# Substitutions in a minibinder against ATP synthase subunit epsilon

Target, F0F1 ATP synthase subunit epsilon from Gammaproteobacteria: MSARFRMEVYDSRQLACVEEVWQFVGEDASGCFGLMAHHQRFMTVLESGLARFRHGLDDAVADWEYLAFPGALLSFEDNVLRIIARRFWRHADFDQISRILEEQMLRDQQASQQLRLSLAKIEENMMLRIWELKKHQA

Starting binder, 69 residues: MTKKEKKILKRLRKRARELLREVDRIPGTKFDFDRVLPKGSTVEQAALTVELLEMYVPILKKKAAEAAQ

The two are predicted to dock like this:
Amino acid sequence: MSARFRMEVYDSRQLACVEEVWQFVGEDASGCFGLMAHHQRFMTVLESGLARFRHGLDDAVADWEYLAFPGALLSFEDNVLRIIARRFWRHADFDQISRILEEQMLRDQQASQQLRLSLAKIEENMMLRIWELKKHQA
Amino acid sequence: MTKKEKKILKRLRKRARELLREVDRIPGTKFDFDRVLPKGSTVEQAALTVELLEMYVPILKKKAAEAAQ
């Protein structure tokens, strides 16, 4: 059994592949979690934040790389970690990735406000969909 | 949360379940919905989850089709 797994990170523009990952550490609504090779099937949504992974076997801190995203879907299956995000950034330097994350949190605050302002338009389109939901009630 | 937000949240949660069922039909995937979109999630969190699942389903379908060839 390989002690490593493959990681694929997707956004609307790019795919980043890391062929050999020893450990991934992230945080979801339930708290901090870690993934290693042959982990059970697992899917979650990562809130806006930071994740990290080790590319090699070296125990030094320099082996960690960081991912930042405004939010992401994470899926682990068949020894492959797939991460889907609207955007992501990858960097080895914690201080630089932290600055990127802080900038993104400010943008997410603006995007959340825009979503609320558009709710009336969504409600108009949902009138027909509410009728569809009632047809499926047992 | 407002009445309008509750309606939108219910629709978003229904959509997320439909998308996760499509993922679960692809061989080797069956996931816990409550981990993906926890109870108590906001409209913004549910909308993000739906957006990400809509991006993910085509990727999985493409990979499943390639594996079958």

The binder's two helices and connecting loop lie against target strands bearing hydrophobic M43, L73 and I84, bordered by charged residues such as E8, D28, R41 and R86. All structures and binding outcomes are computed, and none is measured. Each design modifies the baseline, the best binder so far, and replaces it only if predicted to bind better.

## The loop and first helix near target M43

Design 1 changes F to Y at position 31, a loop residue resting on target R41, F42 and M43. According to the prediction, it binds about as well as the baseline. Y31 keeps those contacts and hydrogen-bonds to target S75 and E77, perhaps only repaying the cost of removing water from its hydroxyl.

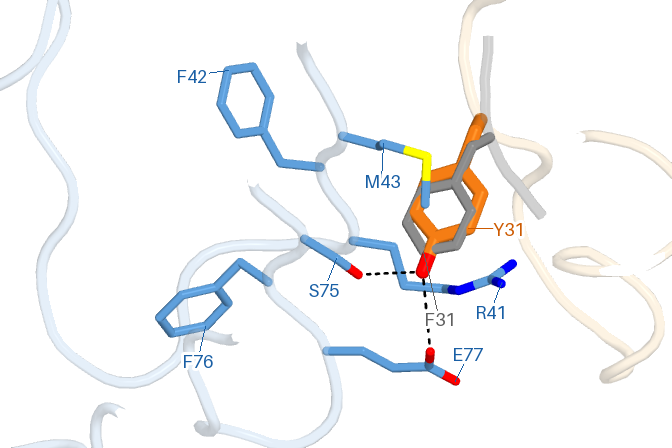
F to Y at position 31 near target R41, F42, M43, S75 and E77, with the old side chain gray, the new orange and the target blue. Each close-up shows one of several predicted models, with close polar atoms joined by dashes; the text goes by what most predictions agree on, which may be fewer bonds.

Design 2 changes L to Y at position 20, where the first helix meets target M43. Carrying this substitution, the binder is essentially unchanged in predicted binding. Y20 still touches M43, which gains binder V23 as a partner but loses Y56, possibly an even exchange.

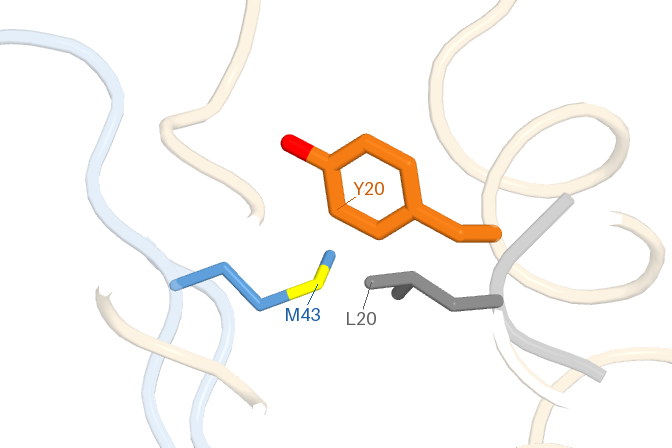
L to Y at position 20, with target M43.

Design 3 changes F to I at position 31, replacing the ring that lies on target R41, F42 and M43. Modelled binding is largely unaffected. I31 loses F42, while binder V23 and I26 gain backbone hydrogen bonds to R41. The ring appears dispensable in this setting.

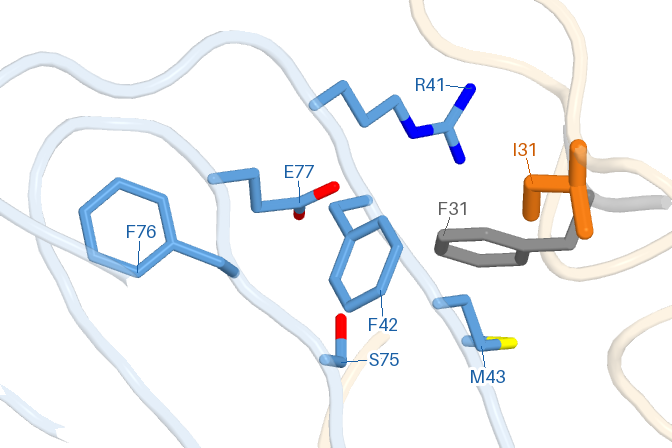
F to I at position 31, near target R41, F42 and M43.

## Flanking positions and the loop

Design 4 changes K to R at position 63, where the second-helix lysine forms a salt bridge with target E8 and lies against like-charged R82. The computed verdict is improved binding, and this becomes the baseline. R63 keeps the bridge and adds a hydrogen bond to target Y10, though R82 remains close. Arginine's broad guanidinium group probably serves E8 and Y10 together.

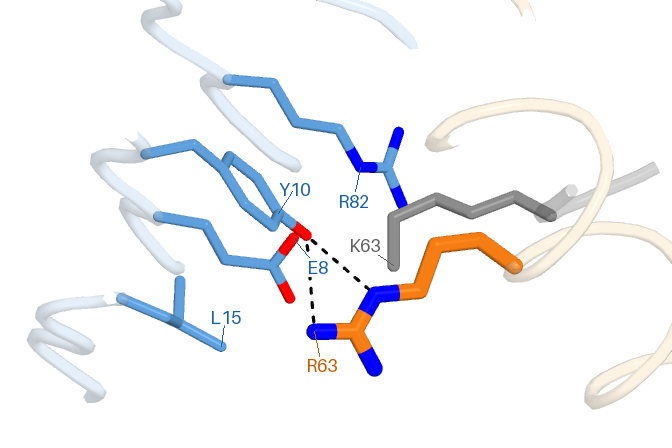
K to R at position 63, with target E8, Y10, L15 and R82.

Design 5 changes D to I at position 24, R to W at 35 and Q to M at 45. D24 pairs with target R41, and Q45 hydrogen-bonds to target E47. R35 pairs with target D28, rests on F42 and makes a backbone hydrogen bond to T44. The variant is predicted to bind far worse than the baseline. I24 has no lasting contact, W35 only grazes target M43 and V45, and M45 touches E47 without a hydrogen bond. The lost polar pairings may be responsible, but no substitution is isolated.

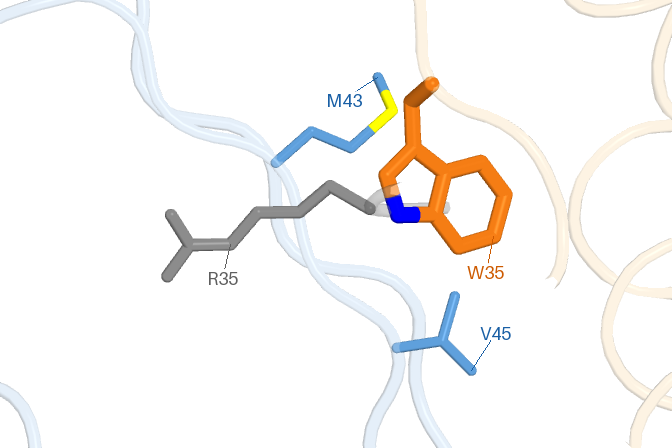
R to W at position 35, with target M43 and V45 and the old binder superposed on the new pose.

Design 6 changes A to K at position 67, near the end of the second helix and without steady target contact. Carrying the lysine, the binder is impaired in predicted binding. K67 also lacks a partner, so the contacts do not explain the decline.

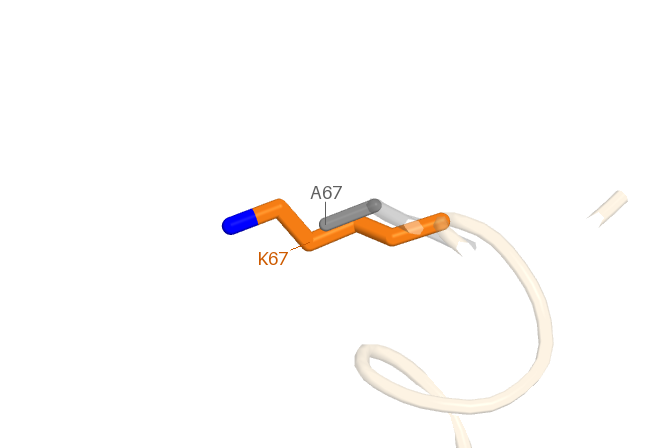
A to K at position 67, with the old binder superposed on the new pose and no target residue near enough to draw.

Design 7 changes R to K at position 17, a first-helix residue with no regular target partner. Computed binding is about the same. K17 likewise stays clear of the target and preserves the charge.

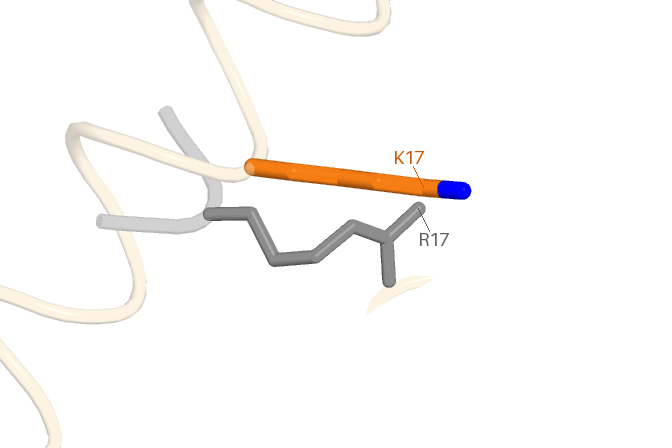
R to K at position 17, with no target residue near enough to draw.

Design 8 changes E to D at position 5, V to L at 36 and E to P at 44. E5 brushes target L119, V36 rests on M43, and E44 brushes L115 and R116. The predicted verdict is little change in binding. D5 and P44 lose their marginal contacts, while L36 reaches both M43 and T44. Binder L52 trades target A85 for V45, and R35 loses its backbone bond to T44, so gains and losses may cancel.

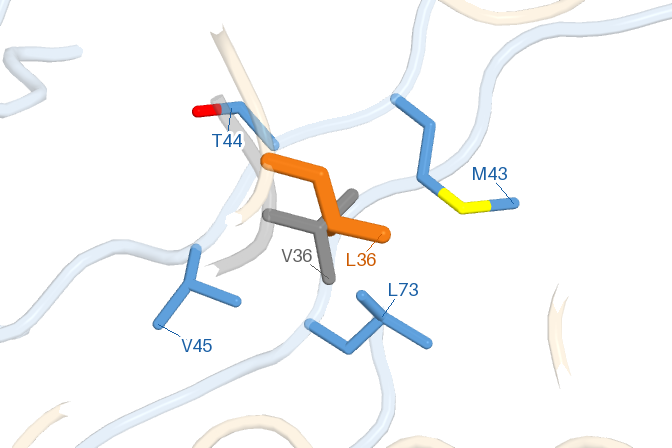
V to L at position 36, with target M43, T44, V45 and L73.

Design 9 changes D to E at position 24 and R to I at 35, the partners of target R41 and D28, respectively. According to the prediction, it binds far worse than the baseline. The pose shifts, E24 fails to engage R41, and I35 touches only target M43. As in design 5, both salt bridges disappear, suggesting that one or both help position the binder.

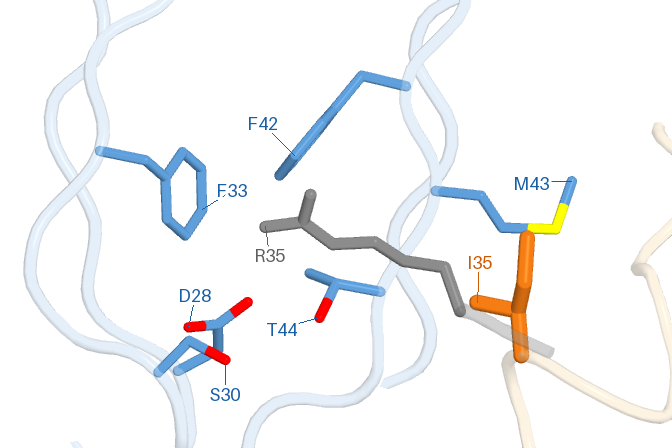
R to I at position 35, near target D28, F42, M43 and T44.

## The loop and second helix across the target's strands

Design 10 changes P to Q at position 27 and L to Y at 48. P27 has no steady contact, and L48 only skims target G71 and R86. With these substitutions, predicted binding improves, and both enter the baseline. Y48 lies against target P70, G71 and R86 and hydrogen-bonds to the backbone of G71 and R86, while Q27 grazes S75, E77 and R82. Tyrosine's reach and hydroxyl plausibly suit this exposed backbone, although its contribution is not isolated.

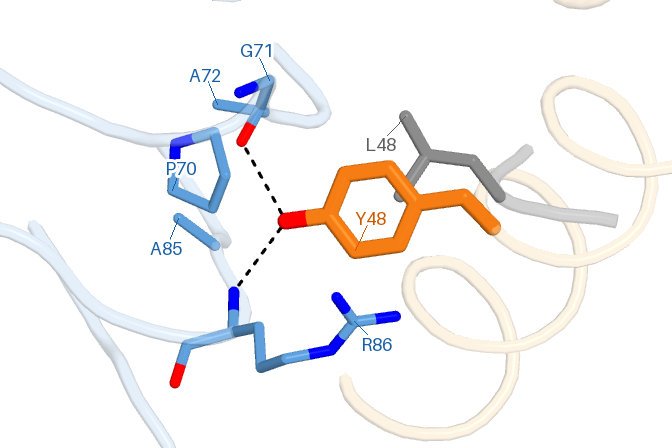
L to Y at position 48, near target P70, G71 and R86.

Design 11 changes G to E at position 28, a loop residue with a backbone hydrogen bond to target R41. Modelled binding is essentially unaffected. E28 keeps that bond, and its side chain finds no partner.

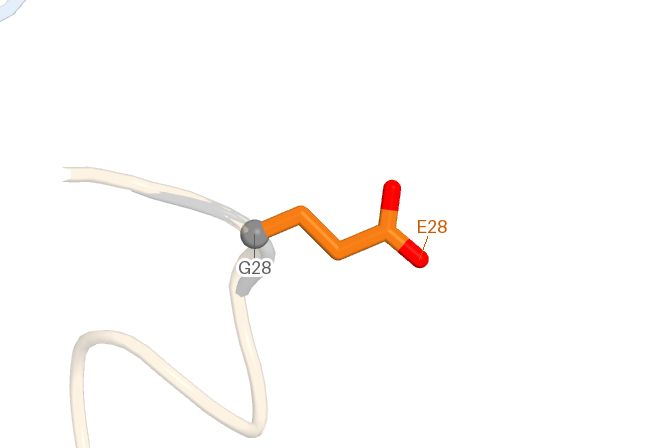
G to E at position 28, with the old binder superposed on the new pose and no target residue near enough to draw.

Design 12 changes F to Y at position 31, T to V at 49 and Y to L at 56. F31 rests on target R41, F42 and M43, and T49 grazes V45. Y56 spans target M43, L73, S75, R82 and I84, hydrogen-bonding to S75. The computed verdict is improved binding, and all three join the baseline.

Y31 retains F42 and M43, V49 still grazes V45, and L56 touches only L73 and I84. Binder Q27 now hydrogen-bonds to target E77, and L20 regains contact with M43. Leucine may fit this hydrophobic patch more comfortably than tyrosine, but the credit cannot be divided. Y31 alone made little predicted difference in the starting binder.

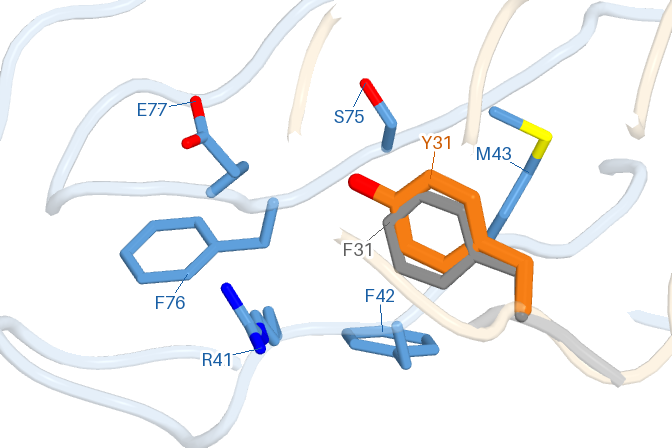
F to Y at position 31, near target R41, F42 and M43, with the old binder superposed on the new pose.

## The helices near target I84, L73 and E123

Design 13 changes K to Y at position 4, a first-helix residue touching target E123, and M to D at 55, a second-helix residue touching D11 and I84. It is predicted to bind worse than the baseline. Y4 makes no lasting contact, and D55 barely reaches I84. A short carboxylate probably suits neither hydrophobic I84 nor acidic D11, though losing K4 may also matter.

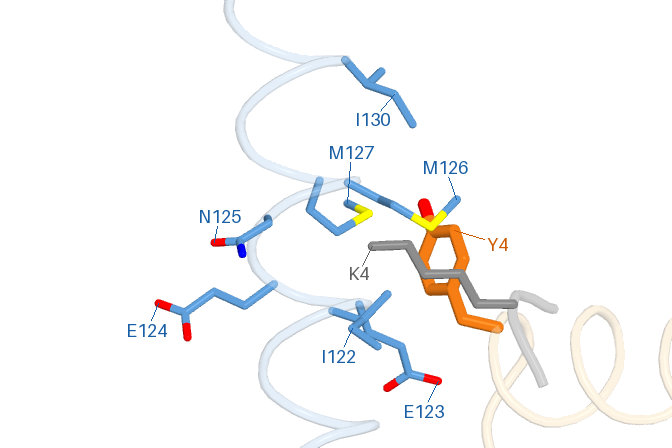
K to Y at position 4, near target E123 and its neighbors.

Design 14 changes L to V at position 53, which rests on target L73. Carrying valine, the binder is about unchanged in predicted binding. V53 still reaches L73, so a smaller hydrophobic group seems sufficient.

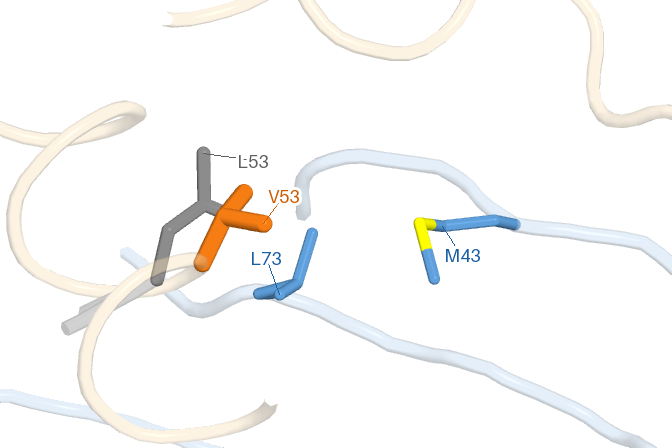
L to V at position 53, with target M43 and L73.

Design 15 changes Y to V at position 31, which covers target F42 and M43, and M to Q at 55, which touches D11 and I84. Computed binding suffers greatly. V31 keeps only M43, Q55 keeps only I84, and binder Q27 loses its hydrogen bond to target E77. Isoleucine at 31 earlier gave up F42 without predicted cost, so suspicion falls partly on a polar residue at 55, as in design 13. Neither design isolates that position.

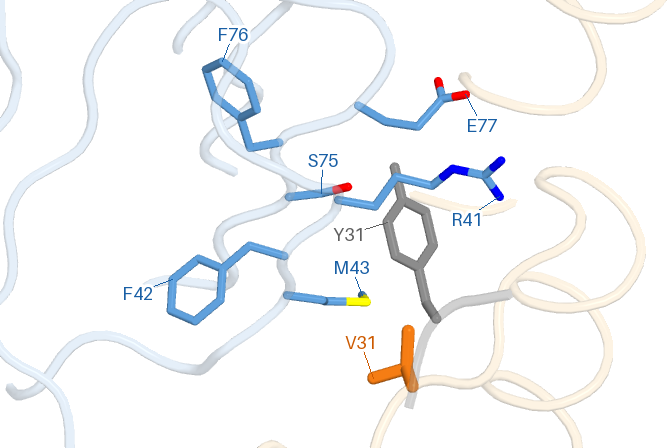
Y to V at position 31, near target F42, M43 and E77.

Design 16 changes E to P at position 54, a second-helix residue that brushes target K134. The predicted verdict is reduced binding. P54 has no steady contact and binder M55 loses target D11, although R35 regains its backbone bond to T44. Proline lacks an amide hydrogen and probably distorts the helix.

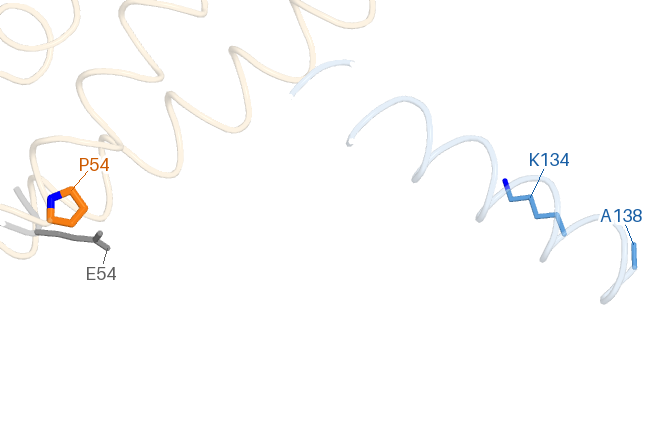
E to P at position 54, with target K134 and A138.

## The complete interface

Design 12 is the best overall and is predicted to bind far better than the starting binder. It carries Q27, Y31, Y48, V49, L56 and R63.

Final binder: MTKKEKKILKRLRKRARELLREVDRIQGTKYDFDRVLPKGSTVEQAAYVVELLEMLVPILKKRAAEAAQ

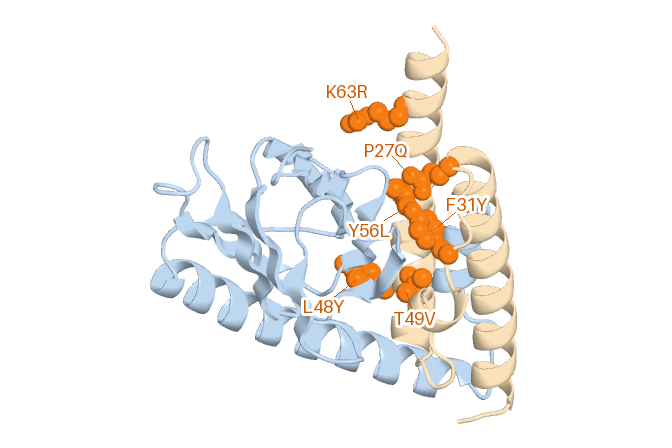
The final complex, with the target pale blue, the binder pale orange and side chains that differ from the start as orange spheres.

The predictions favor a hydrophobic second-helix face, with binder L52, L53, M55 and L56 covering the target patch around L73 and I84. Valine also serves at 53. Binder positions 20, 31 and 36 cover target M43, with phenylalanine, tyrosine or isoleucine tolerated at 31.

Around this core, they favor arginine at 63 for target E8 and Y10 and, as a jointly introduced pair, tyrosine at 48 for the G71 and R86 backbone and glutamine at 27 near E77. Binder E51 remains paired with target R86, and R35 with target D28. The predictions argue against replacing D24 and R35 together, proline at 54 and lysine at 67, and less certainly against polar replacements for M55.